# Editing a nanobody against KhpA

The target is KhpA, an RNA-binding protein from Alicyclobacillus. The nanobody is modelled against a site made of a helical stretch, an adjoining loop and the strand near the C terminus.

Target sequence: MEKLIRFLVEAIVDYPQDIQIDAHTIDGGSVTYRLYVHPDDVGKVIGRQGRIVKSLRQILAASAHRQGLRVQLEIEAKR

Starting nanobody: EVQLVESGGGVVQPGGSLRLSCVASRIDVDLNPMAWYRQTPGNQRDWLATIVYGSRTFYADSVKGRFTVSRDNAKNTVYLQMNSLRPEDTALYYCRDLWNKYWGQGTLVTVSS

Modelled complex:
């Protein structure tokens, strides 16, 4: 899952070197991924009307479902 | 084309408060990710706060707890409420449309005894 998130986000952002992904595994096959991006890239990752982050979540949910996992994606601005 | 007009800057004593406004045209502030930056002479513009669709907000550590970004969609305006101001908050403050990458002209805030 982390490689997929990085692959998708690298295609979107201006500062791929600032991408940081933290995974937190929760019991019951749930994982929360915390995606940190450059502050100037937060707008690109979220998108107008939240459409970019919604699409990212849909792609990740489909991949996670095939693996029997539930995933959440949280966006953060890197300091 | 997009226009962003900041206002509300001025001179305030340490510990004081100011509310900055950014009136936008040709975009909708409720749909586009919008942000506040500031700049001191000789330095790059520093990111302060972002508000995105759904009203989720993000803050730089230096201003978290003191500054609040918000918007009024009916007035197409983004606000920055600045509390507990310090001399180091003296800067030119800019509004930015992060989707279209437009900047406003800036409004000056001076925090001085």

Every structure here is a computed model, and every binding outcome is a prediction drawn from such models, not a measurement. Residues are numbered sequentially along each chain, without an antibody numbering scheme.

Initially, the binder's CDR1 lies against target Arg48 and Gln49, while CDR2 reaches from that loop to the target strand at Ile75–Ala77. CDR3 meets target Asp40, Gly43, Gly47 and Arg48, and framework residues add contacts. Each trial edits the template, meaning the best binder so far.

## Trial 1: Pro33→Ser/Tyr53→Leu

The predicted effect of Pro33→Ser/Tyr53→Leu is strongly negative. In the template, binder Pro33 rests on target Gly43, and binder Tyr53 covers target Gln49 and Gly50. The variant cannot be placed reliably, so its contacts are unknown. Glycines leave backbone exposed, which the original rings may cover better.

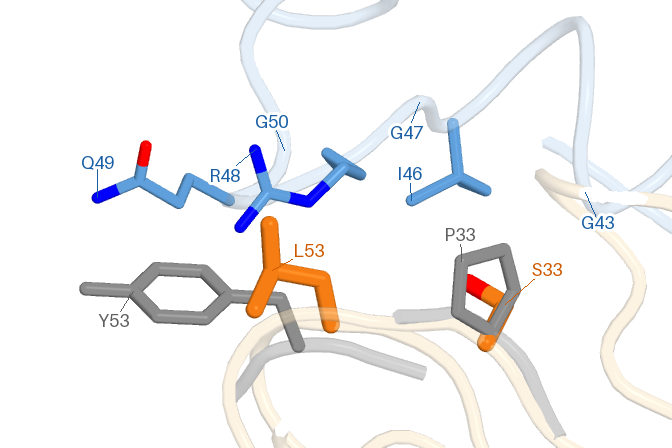
Pro33→Ser/Tyr53→Leu overlaid on the template's pose near target Gly43, Gln49 and Gly50, with old side chains gray, new ones orange and target residues blue. Here and below, any dashes link polar atoms that lie close in one sampled model; the discussion ignores those that don't recur across predictions.

## Trial 2: Asn32→Asp/Ser55→Gly

Asn32→Asp/Ser55→Gly is predicted to be roughly neutral, and the template stays. Binder position 32 trades a hydrogen bond with target Arg48 for a salt bridge, while position 55 has no lasting contact either way. The cost of stripping water from charges may offset their attraction.

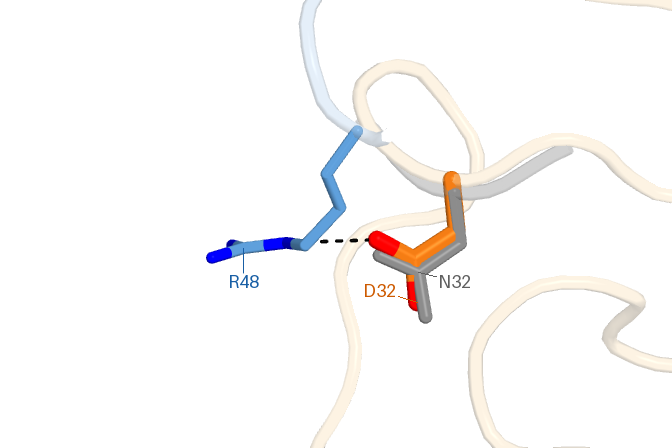
Asn32→Asp beside target Arg48.

## Trial 3: Tyr53→Phe/Arg56→Leu

Tyr53→Phe/Arg56→Leu has a large negative predicted effect, and no dependable pose emerges. Phenylalanine keeps the ring at binder position 53 but lacks the hydroxyl. Leucine can reproduce neither binder Arg56's hydrogen bond to the backbone of target Ile75 nor its salt bridge with target Glu76. Either edit could be responsible.

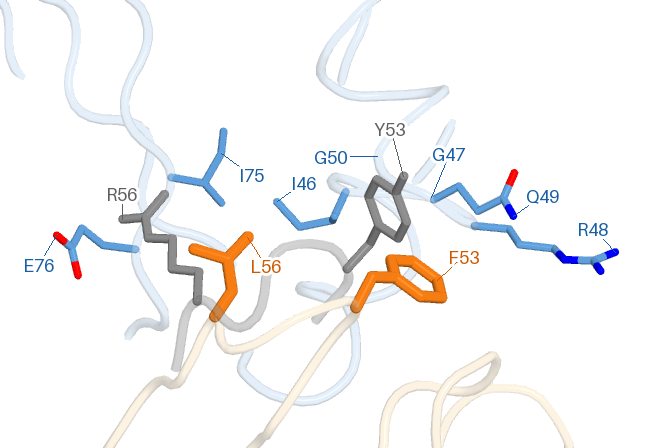
Tyr53→Phe/Arg56→Leu near target Gln49, Gly50, Ile75 and Glu76.

## Trial 4: Leu31→Ser/Ser55→Gly

For Leu31→Ser/Ser55→Gly the predicted effect is positive, and both edits enter the template. Binder Ser31 gives up leucine's packing against target Arg48 and Gln49 but keeps the backbone-to-backbone hydrogen bond with the latter. Binder Gly55 makes no regular contact. The contacts do not explain the gain, though a small polar residue may suit position 31, or glycine may ease the CDR2 turn.

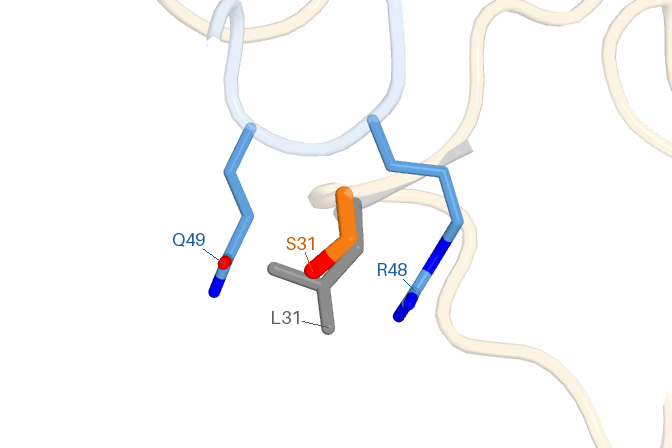
Leu31→Ser beside target Arg48 and Gln49.

## Trial 5: Pro33→Asn/Phe58→Leu

With Pro33→Asn/Phe58→Leu, the prediction is sharply negative, and the binder's placement becomes uncertain. Binder Phe58 normally lies across target Val42, Glu76 and Ala77, a span that leucine may be too small to fill. The binder also loses its proline against target Gly43, so the cause is ambiguous.

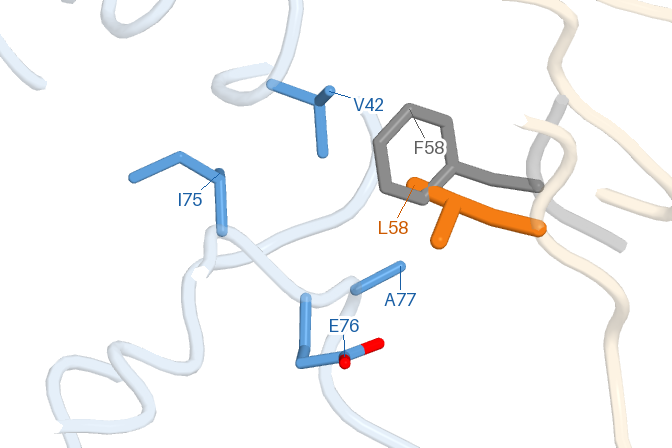
Phe58→Leu near target Val42 and Ile75–Ala77.

## Trial 6: Tyr53→Arg/Phe58→Leu

Tyr53→Arg/Phe58→Leu gives a strongly negative prediction, with no trustworthy model of the complex. The binder loses one ring from target Gln49 and Gly50 and another from target Val42 and the strand. Flexible arginine and branched leucine may be poor substitutes for those flat surfaces.

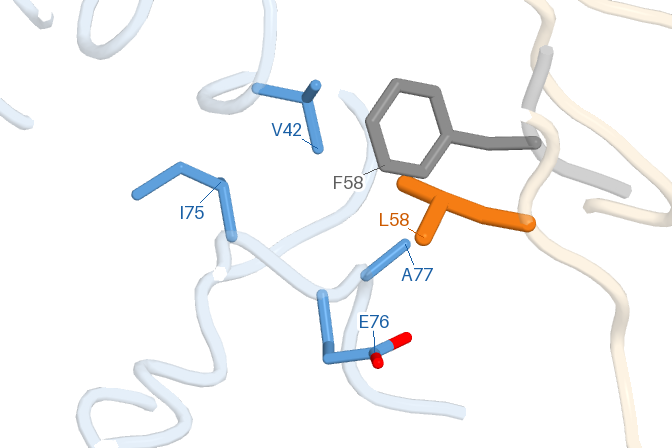
Phe58→Leu with target Val42, Glu76 and Ala77.

## Trial 7: Arg56→Tyr/Arg96→Asn

A large negative effect is predicted for Arg56→Tyr/Arg96→Asn, whose pose is unresolved. In the template, binder Arg56 pairs with target Glu76 and binder Arg96 with target Asp40. Removing both positive charges plausibly leaves these acids without partners, and the hydrogen bond to target Ile75 may go too.

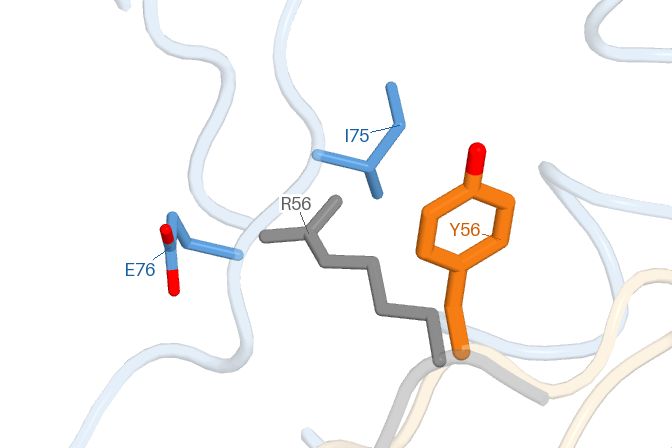
Arg56→Tyr beside target Ile75 and Glu76.

## Trial 8: Asn32→Asp/Phe58→Lys

The predicted effect of Asn32→Asp/Phe58→Lys is heavily negative, and the new contacts cannot be read reliably. Binder Asp32 is tolerated in trial 2, so suspicion, though not proof, falls on lysine. It would bring a charge to where a ring covers nonpolar target Val42 and Ala77.

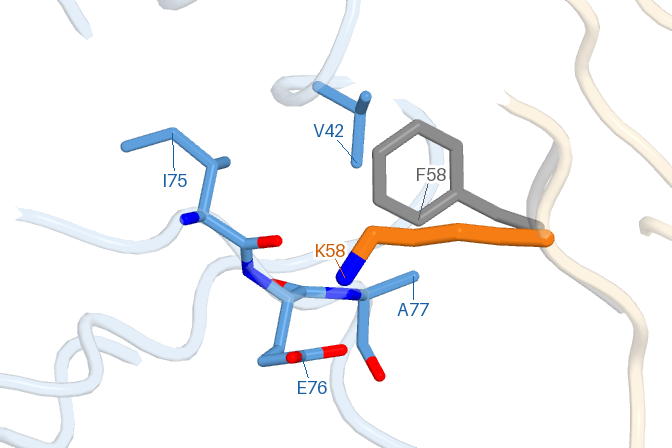
Phe58→Lys overlaid on the template's pose near target Val42 and Ile75–Ala77.

## Trial 9: Asn32→Asp/Asn100→Val

Asn32→Asp/Asn100→Val has a positive predicted effect, and both edits are carried forward. Binder Asp32 stays against target Arg48 and forms a salt bridge with it. Binder Val100 grazes the same arginine, where asparagine had no lasting contact, and neighbouring Trp99 gains packing against target Lys44. Given the neutral trial 2, the gain may come from valine or from the combination.

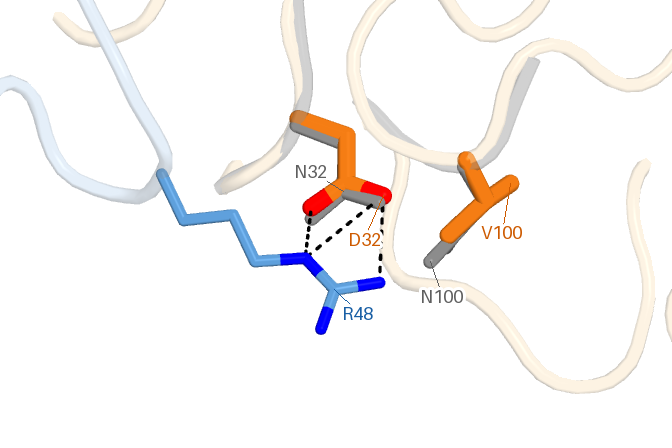
Asn32→Asp/Asn100→Val around target Arg48.

## Trial 10: Val52→Ile/Arg56→Leu

For Val52→Ile/Arg56→Leu, the prediction is strongly negative. Binder Ile52 touches target Ile46 as valine does, but binder Leu56 loses both polar links to the target strand. Binder Phe58 also shifts from target Val42 toward target Ile75. The lost links are the likelier cause, although isoleucine's extra bulk could contribute.

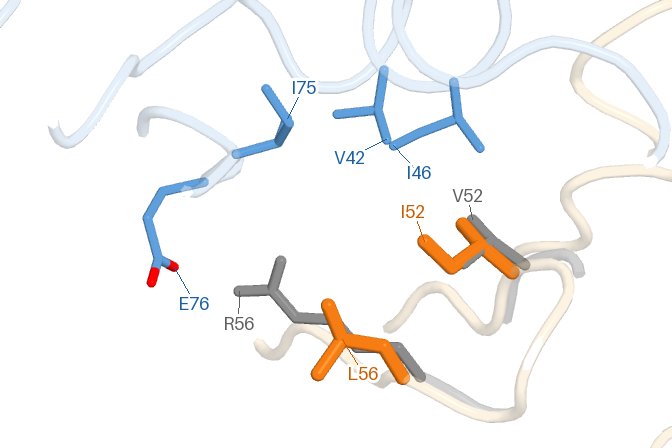
Val52→Ile/Arg56→Leu near target Val42, Ile46, Ile75 and Glu76.

## Trial 11: Ser31→Ile/Gly54→Asn

Ser31→Ile/Gly54→Asn is predicted to have a negative effect. Binder Ile31 keeps the backbone bond to target Gln49 and adds packing against target Arg48, while binder Asn54 makes no consistent contact. Binder Tyr53 and Phe58 both reach target Ile46, and the tyrosine also meets target Lys54. These added contacts do not explain the decline; perhaps replacing glycine strains CDR2.

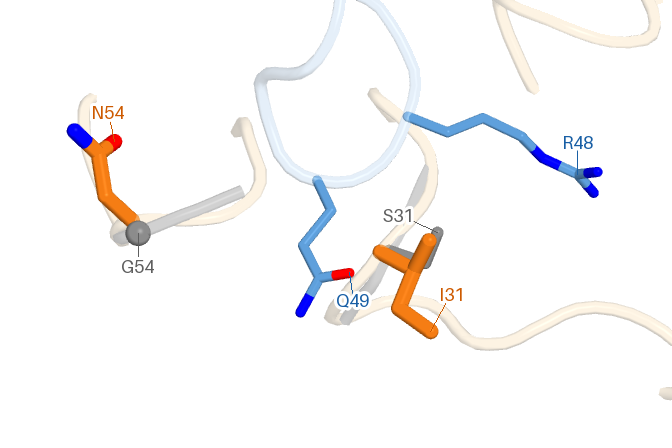
Ser31→Ile/Gly54→Asn with target Arg48 and Gln49.

## Trial 12: Tyr53→Phe/Trp99→Arg

Tyr53→Phe/Trp99→Arg brings a large negative predicted effect and no settled pose. In the template, binder Trp99 spreads over target Lys44, Gly47, Arg48 and Ile52. Arginine would replace that broad ring with a positive charge among basic neighbours, which is probably unfavorable. The missing hydroxyl at binder position 53 may also matter.

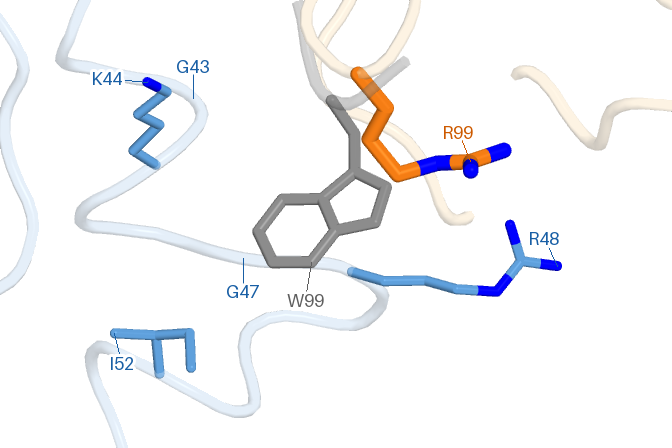
Trp99→Arg among target Lys44, Gly47, Arg48 and Ile52.

## Trial 13: Arg56→Leu/Phe58→Ile

The computed effect of Arg56→Leu/Phe58→Ile is sharply negative. Binder Leu56 again lets go of the strand, and binder Ile58 touches target Glu76 without reaching target Val42 or Ala77. Binder Trp99 also loses target Ile52. Hydrophobicity alone appears insufficient along this strand.

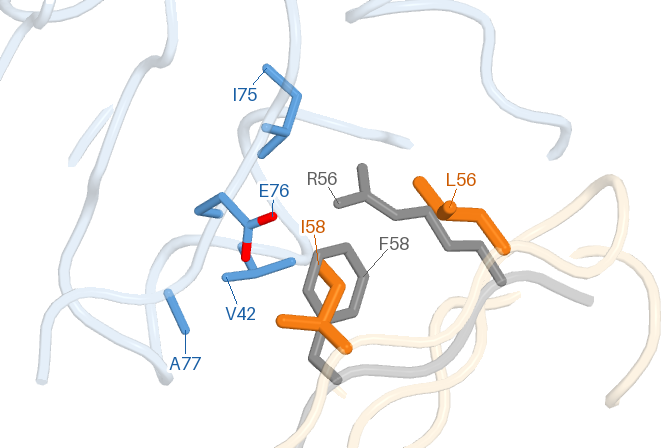
Arg56→Leu/Phe58→Ile near target Val42 and Ile75–Ala77.

## Trial 14: Ile27→Trp/Asp32→Tyr

With Ile27→Trp/Asp32→Tyr, the predicted effect is strongly negative, and the complex is too uncertain to interpret. In the template, binder Ile27 brushes target Arg48 while binder Asp32 pairs with its charge. The edits remove that pairing, and two bulky rings may crowd CDR1.

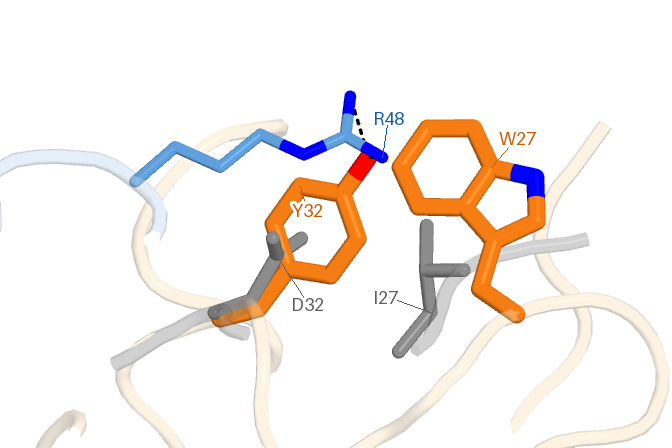
Ile27→Trp/Asp32→Tyr around target Arg48.

## Trial 15: Tyr53→Asn/Arg96→Lys

Tyr53→Asn/Arg96→Lys yields a heavily negative prediction. Binder Asn53 touches target Gln49 but no longer Gly50. Binder Lys96 keeps its charge yet loses the salt bridge to target Asp40, perhaps for lack of arginine's reach and forked tip. Elsewhere, binder Pro33 gains target Gly47, binder Trp99 loses target Lys44, and binder Arg56 approaches the like-charged target Arg57.

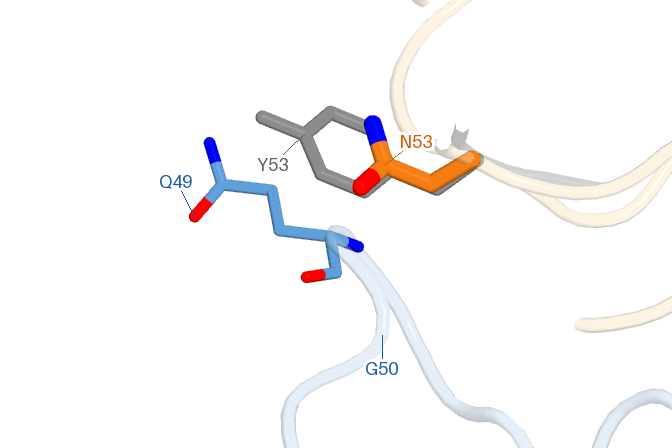
Tyr53→Asn beside target Gln49 and Gly50.

## Trial 16: Asp32→Ser/Phe58→Val

A strongly negative effect is predicted for Asp32→Ser/Phe58→Val, with no credible placement of the binder. Serine cannot form a salt bridge with target Arg48, and valine is probably too short to span target Val42 and Ala77.

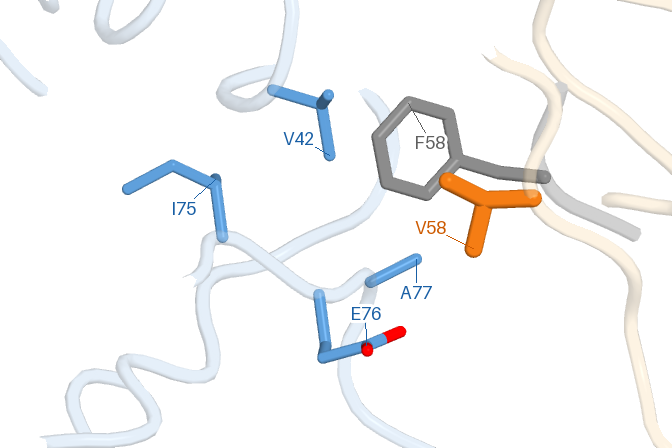
Phe58→Val near target Val42 and Ile75–Ala77.

## Trial 17: Phe58→Asn/Lys101→Thr

The predicted effect of Phe58→Asn/Lys101→Thr is negative. Binder Asn58 hydrogen-bonds to target Glu76 and the backbone of target Ala77 but leaves target Val42, while binder Arg56 loses its bond to target Ile75. Binder Thr101 gives up both a salt bridge with target Asp14 and a like-charge encounter with target Lys44. The new hydrogen bonds apparently do not repay the losses.

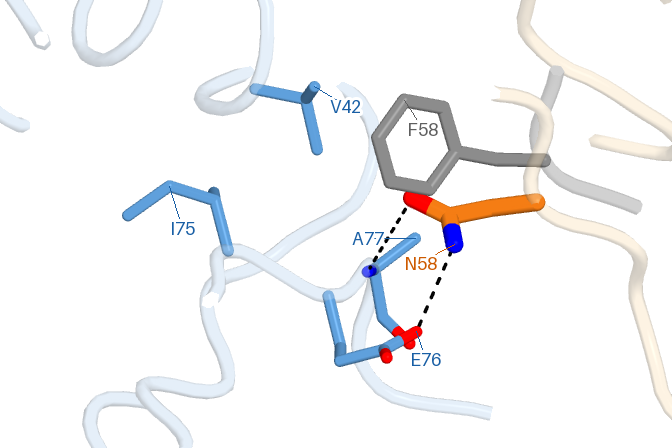
Phe58→Asn near target Val42 and Ile75–Ala77.

## Trial 18: Arg56→Lys/Lys101→Asn

Arg56→Lys/Lys101→Asn has a positive predicted effect, and the variant becomes the template. Binder Lys56 keeps the hydrogen bond to the backbone of target Ile75 without the salt bridge to target Glu76, suggesting that the bridge is dispensable. Binder Asn101 drops the pairing with target Asp14 but also the possible repulsion from target Lys44. Binder Phe58 gains target Ile75, and binder Trp99 loses target Lys44. Neither edit can be credited alone.

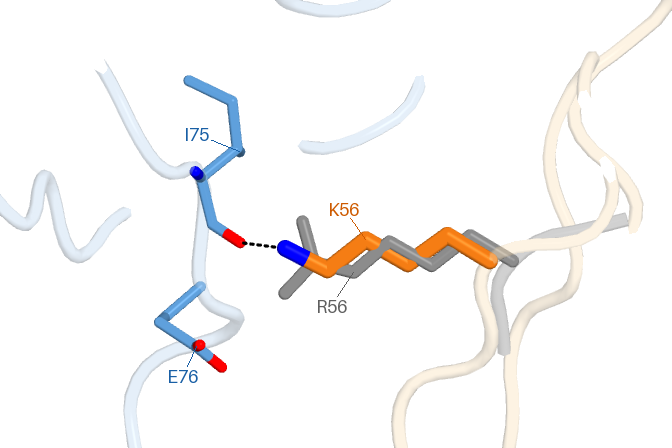
Arg56→Lys beside target Ile75 and Glu76.

## The resulting design

The best design comes from trial 18 and carries Leu31→Ser/Asn32→Asp/Ser55→Gly/Arg56→Lys/Asn100→Val/Lys101→Asn. Relative to the start, the predicted effect is strongly positive, and the interface is modelled with confidence.

Final sequence: EVQLVESGGGVVQPGGSLRLSCVASRIDVDSDPMAWYRQTPGNQRDWLATIVYGGKTFYADSVKGRFTVSRDNAKNTVYLQMNSLRPEDTALYYCRDLWVNYWGQGTLVTVSS

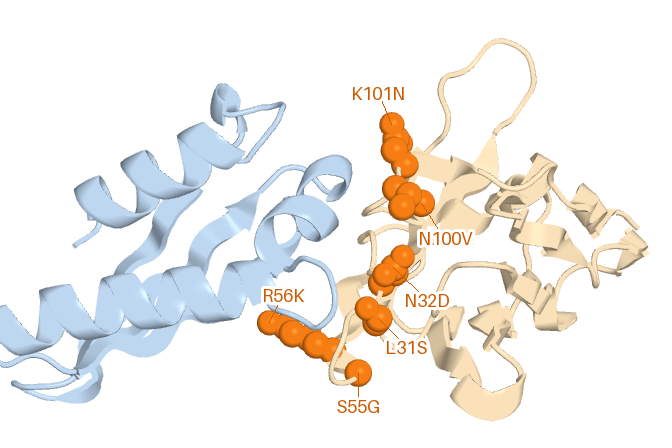
The whole final complex, with the target pale blue, the binder pale orange and side chains that differ from the start as orange spheres.

## What KhpA wants from a binder

Along the target strand, the predictions favor an aromatic ring at binder position 58 that also reaches target Val42, and a long, basic hydrogen-bond donor at binder position 56 for the backbone of target Ile75. Around the target loop, they favor binder Tyr53 and Trp99 as broad packing surfaces, binder Asp32 opposite target Arg48, and a small residue at binder position 31 whose backbone bonds to target Gln49. On the helix, they favor binder Pro33 against target Gly43 and binder Arg96 paired with target Asp40.

Binder Tyr37, Trp47, Asp61 and Leu98 also make contacts but are untested. Because all edits come in pairs, preferences at single positions remain inferences. The predictions argue against removing the interface rings, placing leucine at binder position 56, crowding CDR1 or adding positive charge near target Lys44 and Arg48. They favor keeping the central contacts while adjusting peripheral binder positions such as 31, 55, 100 and 101.